# Fitting a nanobody to the helices of a fish F-BAR protein

The target, from a teleost F-BAR domain-containing protein: MDWGTDLWKYVKFVKERTEVEQNYAKQLRNLTKKYSPKRGSKEEQECRFSSHQSFMDILNEVNDYAGQREVIAENMILTICLELSKYLQDLKQERKTVREGNQGG

The starting nanobody: EVQLVESGGGLVQPGGSLRLSCAASGYPLVLANVGWYRQAPGKGREFVAAINYLDKINYADSVKGRFTISRDNSKNTVYLQMNSLRAEDTAVYYCAAARALSTEYPYWGQGTQVTVSS

Structure prediction before any mutation:
């Protein structure tokens, strides 16, 4: 992919988008933690009743969704890593070629 | 694999300046957490400055206002500009890197010597 002079703007956008996804996931996990019973509490034991179990299923689904946002963020970083690695390798090779061509004459 | 090579160290008088470079291969530093650490003779390694993959910058209190960390993405290089150097800045300076979201630095350079002496 050839981005010309906009490559670093694109990279910055993807990094900021990644932070948006990570923050969204963090806020979702904080929300479910707020409404989750503490481990080993009597409230946790009572969550085994049918009505409390339905609410716990909702909290678990929100946590799973938060995990999906984290995967999206990781995939966006991986994608631009591949593009940047190729770009940096191409720049390194072009610098070598110009240097050798100038000396050869 | 990720490799880091520091350069730019040397002998300088108090009040002088040096710019250290940390050139990387195997991973784009714009997607890395990069830190500078230093180790004076007989002492432990101490934190100097860092830039994370979200471009957040932190400095040790002892260097704030004198040192500036920066990155050149097209050269895949992180710099440490050191101004107003003092004798206590004498140390071997190490570049360390981690991929995004990692909290530990598995990749380290070999170090470059900075000596501040009259």
């Amino acid at each position: 992919m050839d981005w010309g002079t906009d490559l670093w703007k694109y990279v910055k956008f993807v990094k900021e988008r990644t932070e948006v996804e990570q923050n969204y996931a963090k806020q979702l996990r904080n929300l479910t933690k707020k409404y989750s019973p503490k481990r080993g509490s009597k409230e946790e034991q009572e969550c085994r009743f049918s009505s409390h179990q339905s609410f716990m299923d909702i909290l678990n689904e929100v946590n799973d969704y938060a995990g999906q946002r984290e995967v999206i963020a990781e995939n966006m970083i991986l994608t631009i890593c591949l593009e940047l690695s190729k770009y940096l390798q191409d720049l390194k090779q072009e610098r070598k070629t110009v240097r050798e061509g100038n000396q050869g004459g | 694999e990720v490799q880091l090579v520091e350069s730019g160290g040397g002998l300088v008088q108090p009040g002088g300046s040096l710019r250290l470079s940390c050139a990387a291969s195997g991973y784009p530093l714009v997607l890395a957490n990069v830190g500078w650490y230093r180790q004076a003779p007989g002492k432990g390694r101490e934190f100097v400055a860092a830039i994370n993959y979200l471009d957040k910058i932190n400095y040790a209190d002892s260097v704030k206002g004198r040192f500036t960390i920066s990155r050149d993405n097209s050269k895949n290089t992180v710099y440490l500009q050191m101004n107003s150097l003092r004798a206590e800045d004498t140390a071997v300076y190490y570049c360390a890197a981690a991929r995004a979201l990692s909290t530990e630095y598995p990749y380290w350079g070999q170090g470059t010597q900075v000596t501040v002496s009259s």

The site is a helical surface where the target's hydrophobic W8, V11, I80, C81, L84 and L88 meet its charged K15 and E19. The nanobody's CDR1 loop covers much of the hydrophobic part with Y27, P28, V30 and L31, while CDR2 reaches the charges with Y53, L54 and D55. Residues are numbered sequentially along each chain, not by an antibody scheme.

Every structure and outcome here is computed, and none has been measured. Each mutant is built on the current lead, the best design up to that point.

## CDR3 and its neighboring loops

What happens when CDR3 takes A100Y and T103D? The mutant ranks better and becomes the current lead. Neither original residue has a steady contact, but the larger Y100 reaches target I77, while D103 stays unengaged. The new packing is a plausible source of the gain, though the two substitutions are not tested apart.

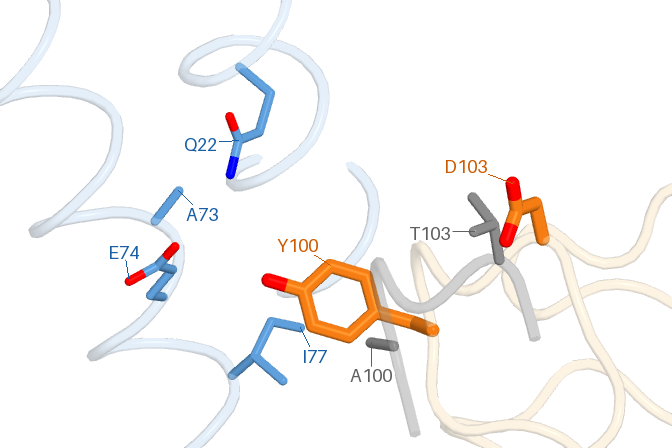
A100Y and T103D with target Q22, E74 and I77, showing old side chains in gray, new ones in orange and target residues in blue. In every panel, a dashed line is a polar contact in that particular model; a bond that most other predictions lack is treated as absent in the text.

How do two phenylalanines, V30F and L54F, fare? They are predicted to diminish binding sharply. In the lead, V30 rests against target V11 and hydrogen-bonds through its backbone to target K15, while L54 lies against target E19. The mutant cannot be placed reliably, so crowding by the rings is only a guess.

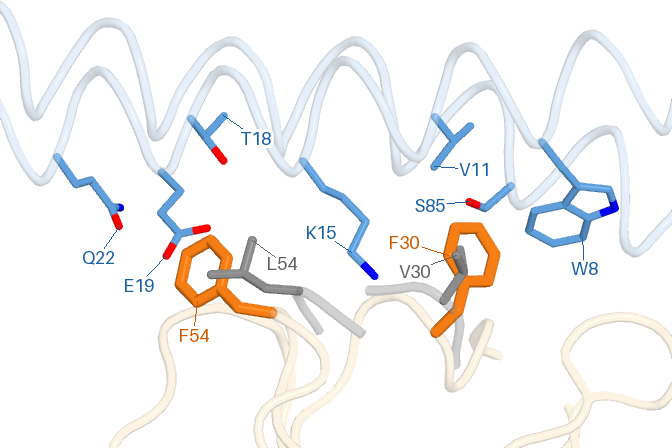
V30F and L54F with target W8, V11, K15 and E19.

What about D55S with Y100V? This pair ranks far worse. Serine cannot keep D55's salt bridge to target K15, and valine has less reach than the tyrosine that meets target I77. Either loss could matter, and no dependable pose emerges to tell them apart.

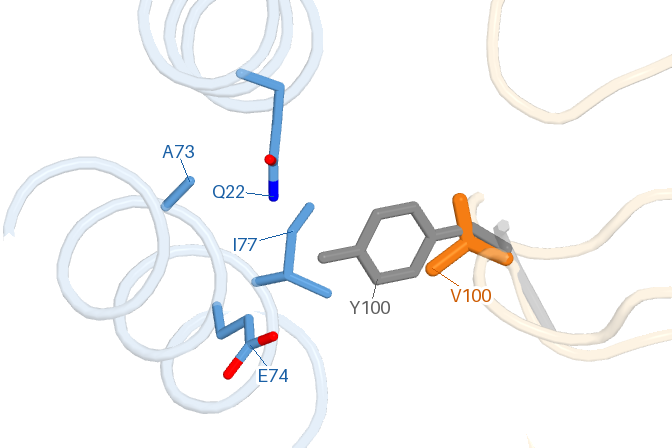
Y100V laid onto the earlier design's pose, with target Q22, E74 and I77.

Where do V30T and L101F leave the design? It is predicted to bind worse. T30 keeps the backbone bond to target K15 and adds another hydrogen bond there, but gives up valine's packing on target V11. L101 only grazes target Q22, and F101 finds no steady partner. Target K15 also loses its salt bridge to D55 and its packing with Y53, so the new polar contact may come at its neighbors' expense.

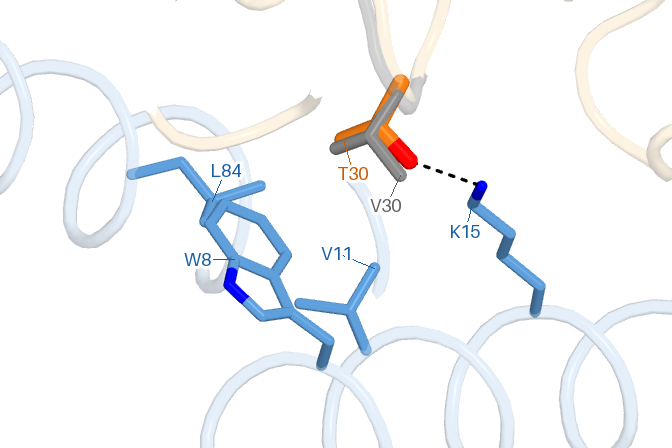
V30T with target W8, V11, K15 and L84.

What is the effect of L54E plus Y100L? It is computed to be strongly unfavorable, with no trustworthy pose. A glutamate in place of L54 may repel target E19, and leucine may not reproduce the fit of Y100's ring against target I77.

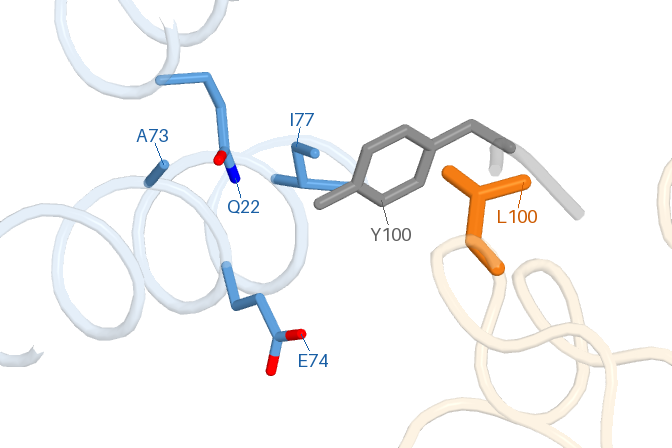
Y100L with target Q22, A73, E74 and I77.

## CDR1 and CDR2, from target C81 to E19

How does the design respond to L31I and L54N? It ranks better, and both substitutions carry forward. I31 keeps leucine's contacts with target K15, I80 and C81 but drops the one with target L84. N54 lets go of target E19. Since contacts are only lost, they do not explain the gain.

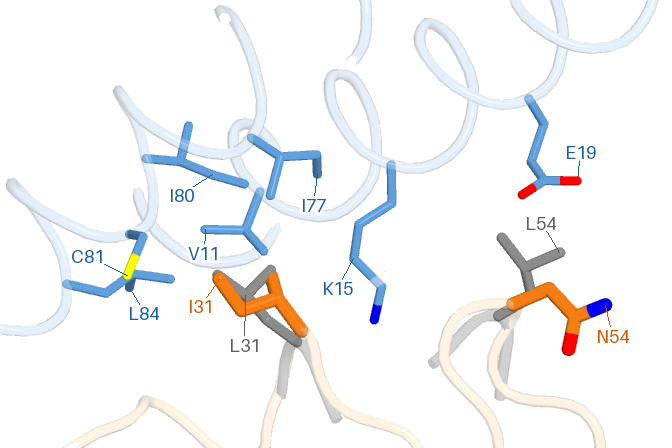
L31I and L54N with target K15, E19, I80, C81 and L84.

What comes of pairing P28F with Y53Q? The pair is expected to reduce affinity greatly, and the model settles on no clear pose. In the current lead, P28 nestles against target C81 and L84. Y53 packs against target K15 and I77, with a hydrogen bond to target T18 and a backbone bond to target K15. Both substitutions reshape residues in direct contact, so either could be responsible.

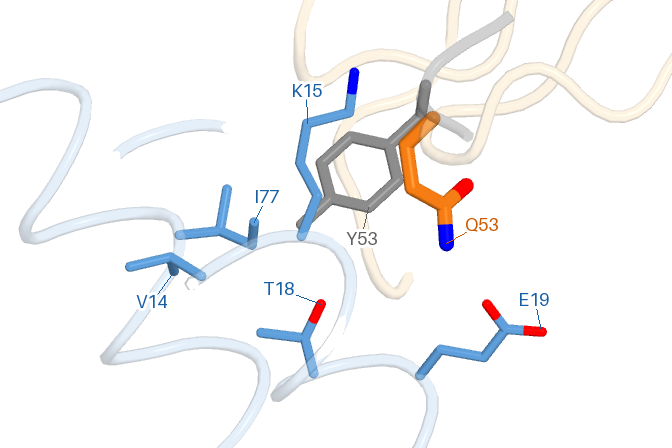
Y53Q with target K15, T18, E19 and I77.

And P28S with Y53L, at the same positions? This mutant also ranks far worse and has no reliable placement. Serine offers target C81 and L84 less nonpolar surface than proline and may loosen the loop. Leucine has no hydroxyl to offer target T18.

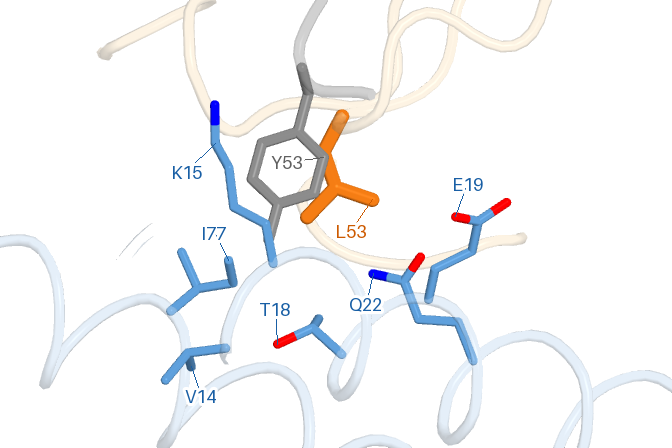
Y53L with target K15, T18, Q22 and I77.

## Around target K15, T18 and I77

What do Y53F and Y100I do together? They are predicted to diminish binding severely. In this lead, Y100 hydrogen-bonds to target Q22 as well as leaning on target I77, and Y53 bonds to target T18. The mutant lacks both hydroxyls and one ring, which may account for the drop, although its pose is too uncertain to check.

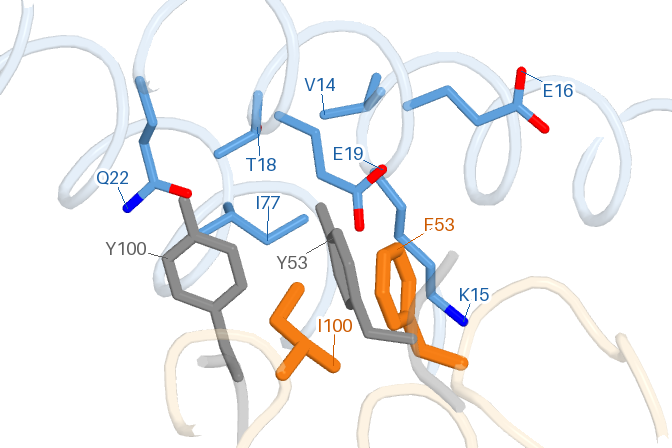
Y53F and Y100I with target K15, T18, Q22 and I77.

How about I31V and D55N? The mutant is predicted to bind far worse, with no convincing pose. Valine trims a side chain that touches target K15, I80 and C81, while asparagine removes the charge behind the salt bridge to target K15. Substitutions that look conservative can still remove useful chemistry.

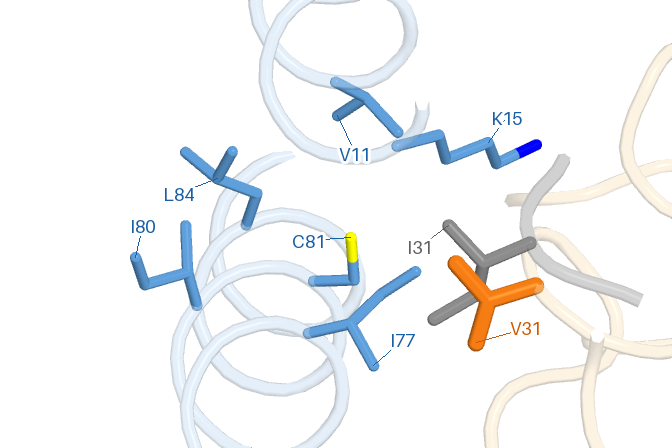
I31V with target K15, I80, C81 and L84.

What if two tyrosines become phenylalanines, Y53F and Y100F? The result ranks far worse, this time with a pose to inspect. F53 keeps its packing and backbone bond at target K15 but loses target I77 and the hydrogen bond to target T18. F100 sits against target T18 and I77 without the bond to target Q22, and V30 picks up target W8. The added packing apparently does not make up for removing both hydroxyls.

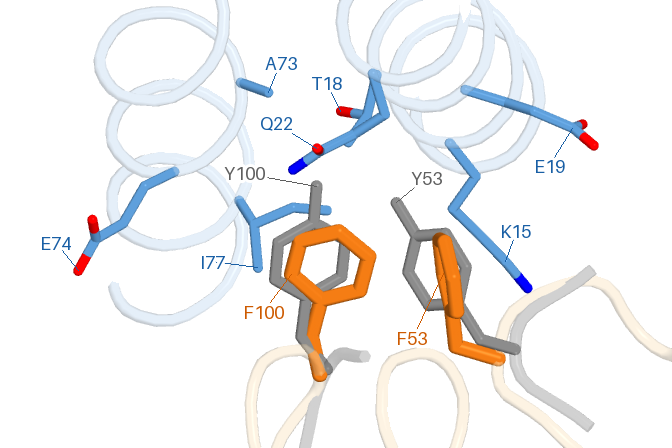
Y53F and Y100F with target K15, T18, Q22 and I77.

How do two glycines, P28G and Y100G, compare with the lead? They are computed to be highly unfavorable, and the binding mode is unresolved. Glycine leaves no side chain to meet target C81 and L84 on one side or target Q22 and I77 on the other. It probably makes both loops more flexible too.

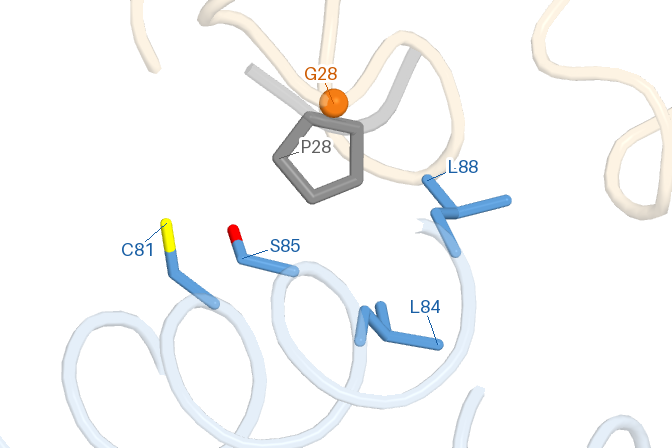
P28G laid onto the earlier design's pose, with target C81, L84, S85 and L88.

## Around target E19 and E74

What follows from Y53K and N54L? The pair is expected to enhance affinity, and this mutant becomes the current lead. K53 keeps only the backbone bond to target K15, while the restored L54 lies against target E19 again. Y100 now packs against target K15 and hydrogen-bonds to its backbone, and V30 gains target W8. Removing the ring at position 53 may let Y100 settle closer, and lysine's charge may suit the nearby target E19, but neither substitution can take sole credit.

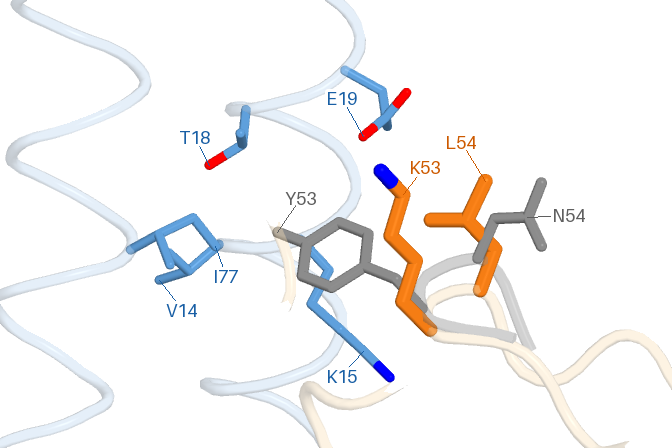
Y53K and N54L with target K15, T18, E19 and I77.

Where does L54Y with L101N land? It ranks worse. Y54 still meets target E19, but N101 only brushes target E74, against which L101 packs in the lead. The contacts of Y100 with target K15 and of V30 with target W8 also disappear, suggesting a shift that spreads beyond the substituted positions.

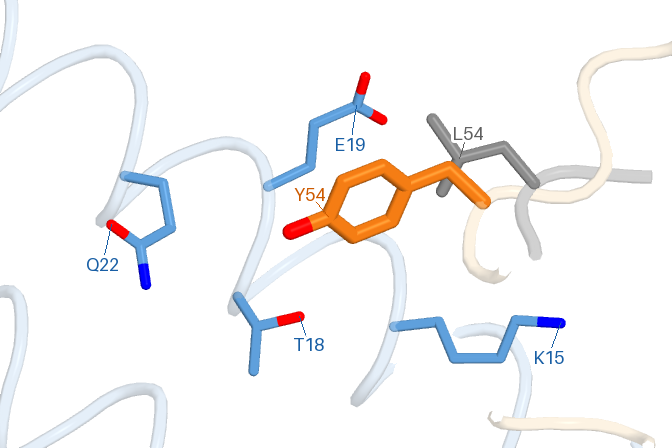
L54Y with target K15, T18, E19 and Q22.

What does D55S do alongside Y100I? Together they are expected to reduce affinity steeply, and no firm pose results. Serine forfeits the salt bridge to target K15. Isoleucine cannot supply Y100's hydrogen bonds to target E19 and the target K15 backbone, and may fit less well against target K15, T18 and I77.

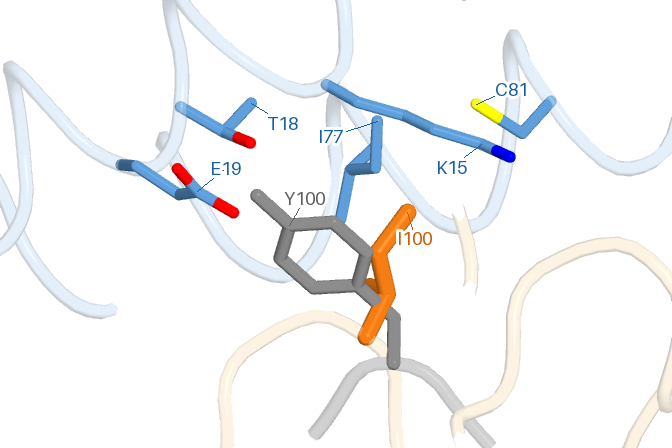
Y100I with target K15, T18, E19 and I77.

How do the charge changes K53D and L101K play out? The mutant is predicted to bind much worse. In the lead, K53 makes a backbone bond to target K15 and L101 rests on target E74. Aspartate might be repelled by target E19, and any attraction between K101 and target E74 seems insufficient, though no reliable pose supports either idea.

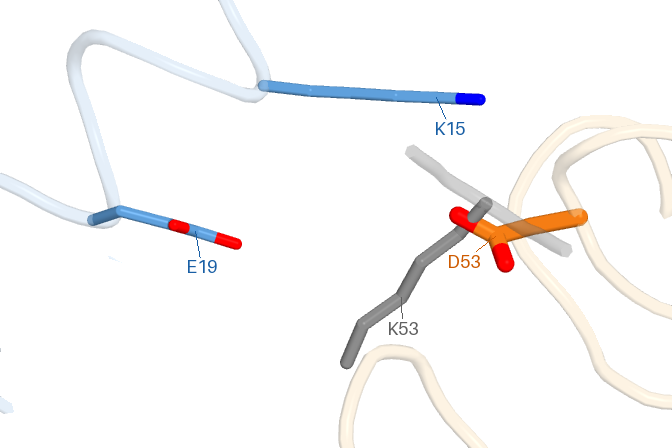
K53D with target K15 and E19.

## CDR1 and CDR3 together

What is the outcome of P28G with Y100F? It ranks far worse and cannot be positioned with confidence. Glycine removes proline's contact surface for target C81 and L84. Phenylalanine keeps the ring but lacks the hydroxyl for bonding to target E19 and the target K15 backbone. Either change, or both, may be the cause.

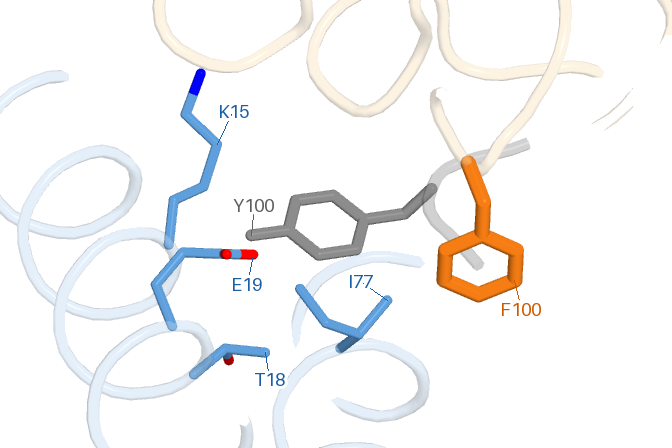
Y100F laid onto the earlier design's pose, with target K15, T18, E19 and I77.

## The whole interface

The best design overall: EVQLVESGGGLVQPGGSLRLSCAASGYPLVIANVGWYRQAPGKGREFVAAINKLDKINYADSVKGRFTISRDNSKNTVYLQMNSLRAEDTAVYYCAAARYLSDEYPYWGQGTQVTVSS

It carries L31I, Y53K, A100Y and T103D, with position 54 back at its original leucine. It ranks far better than the start, and its predicted interface is moderately confident.

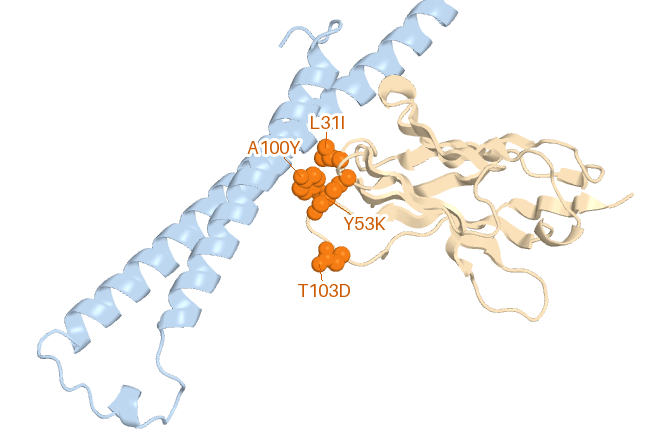
The final complex, with the target pale blue, the nanobody pale orange and side chains that differ from the start as orange spheres.

What does this target want from a binder? Because the substitutions come in pairs, preferences at single positions are inferences. The predictions favor surrounding target K15 with an aspartate at binder position 55 for the salt bridge, backbone hydrogen bonds from positions 30 and 53, and a tyrosine at 100. That tyrosine offers both a ring for target K15, T18 and I77 and a hydroxyl for hydrogen bonding. Every mutant that replaces Y100 or D55 ranks far worse.

On the hydrophobic patch, the predictions favor compact nonpolar side chains: proline at 28 for target C81 and L84, valine at 30 for target W8 and V11, and isoleucine or the original leucine at 31 for target K15 and C81. The binder's Y27, N73 and N76 add packing but are never varied. Leucines at 54 and 101 suit target E19 and E74, though asparagine at 54 also appears in a lead. Position 53 accepts tyrosine or lysine, and D103 has no evident role at the interface.

The predictions argue against removing P28, neutralizing D55 or stripping Y100 of its ring or hydroxyl. More tentatively, they disfavor a bulky or polar residue at 30, replacing the leucine at 101, and placing an acid at 53 or 54 near target E19.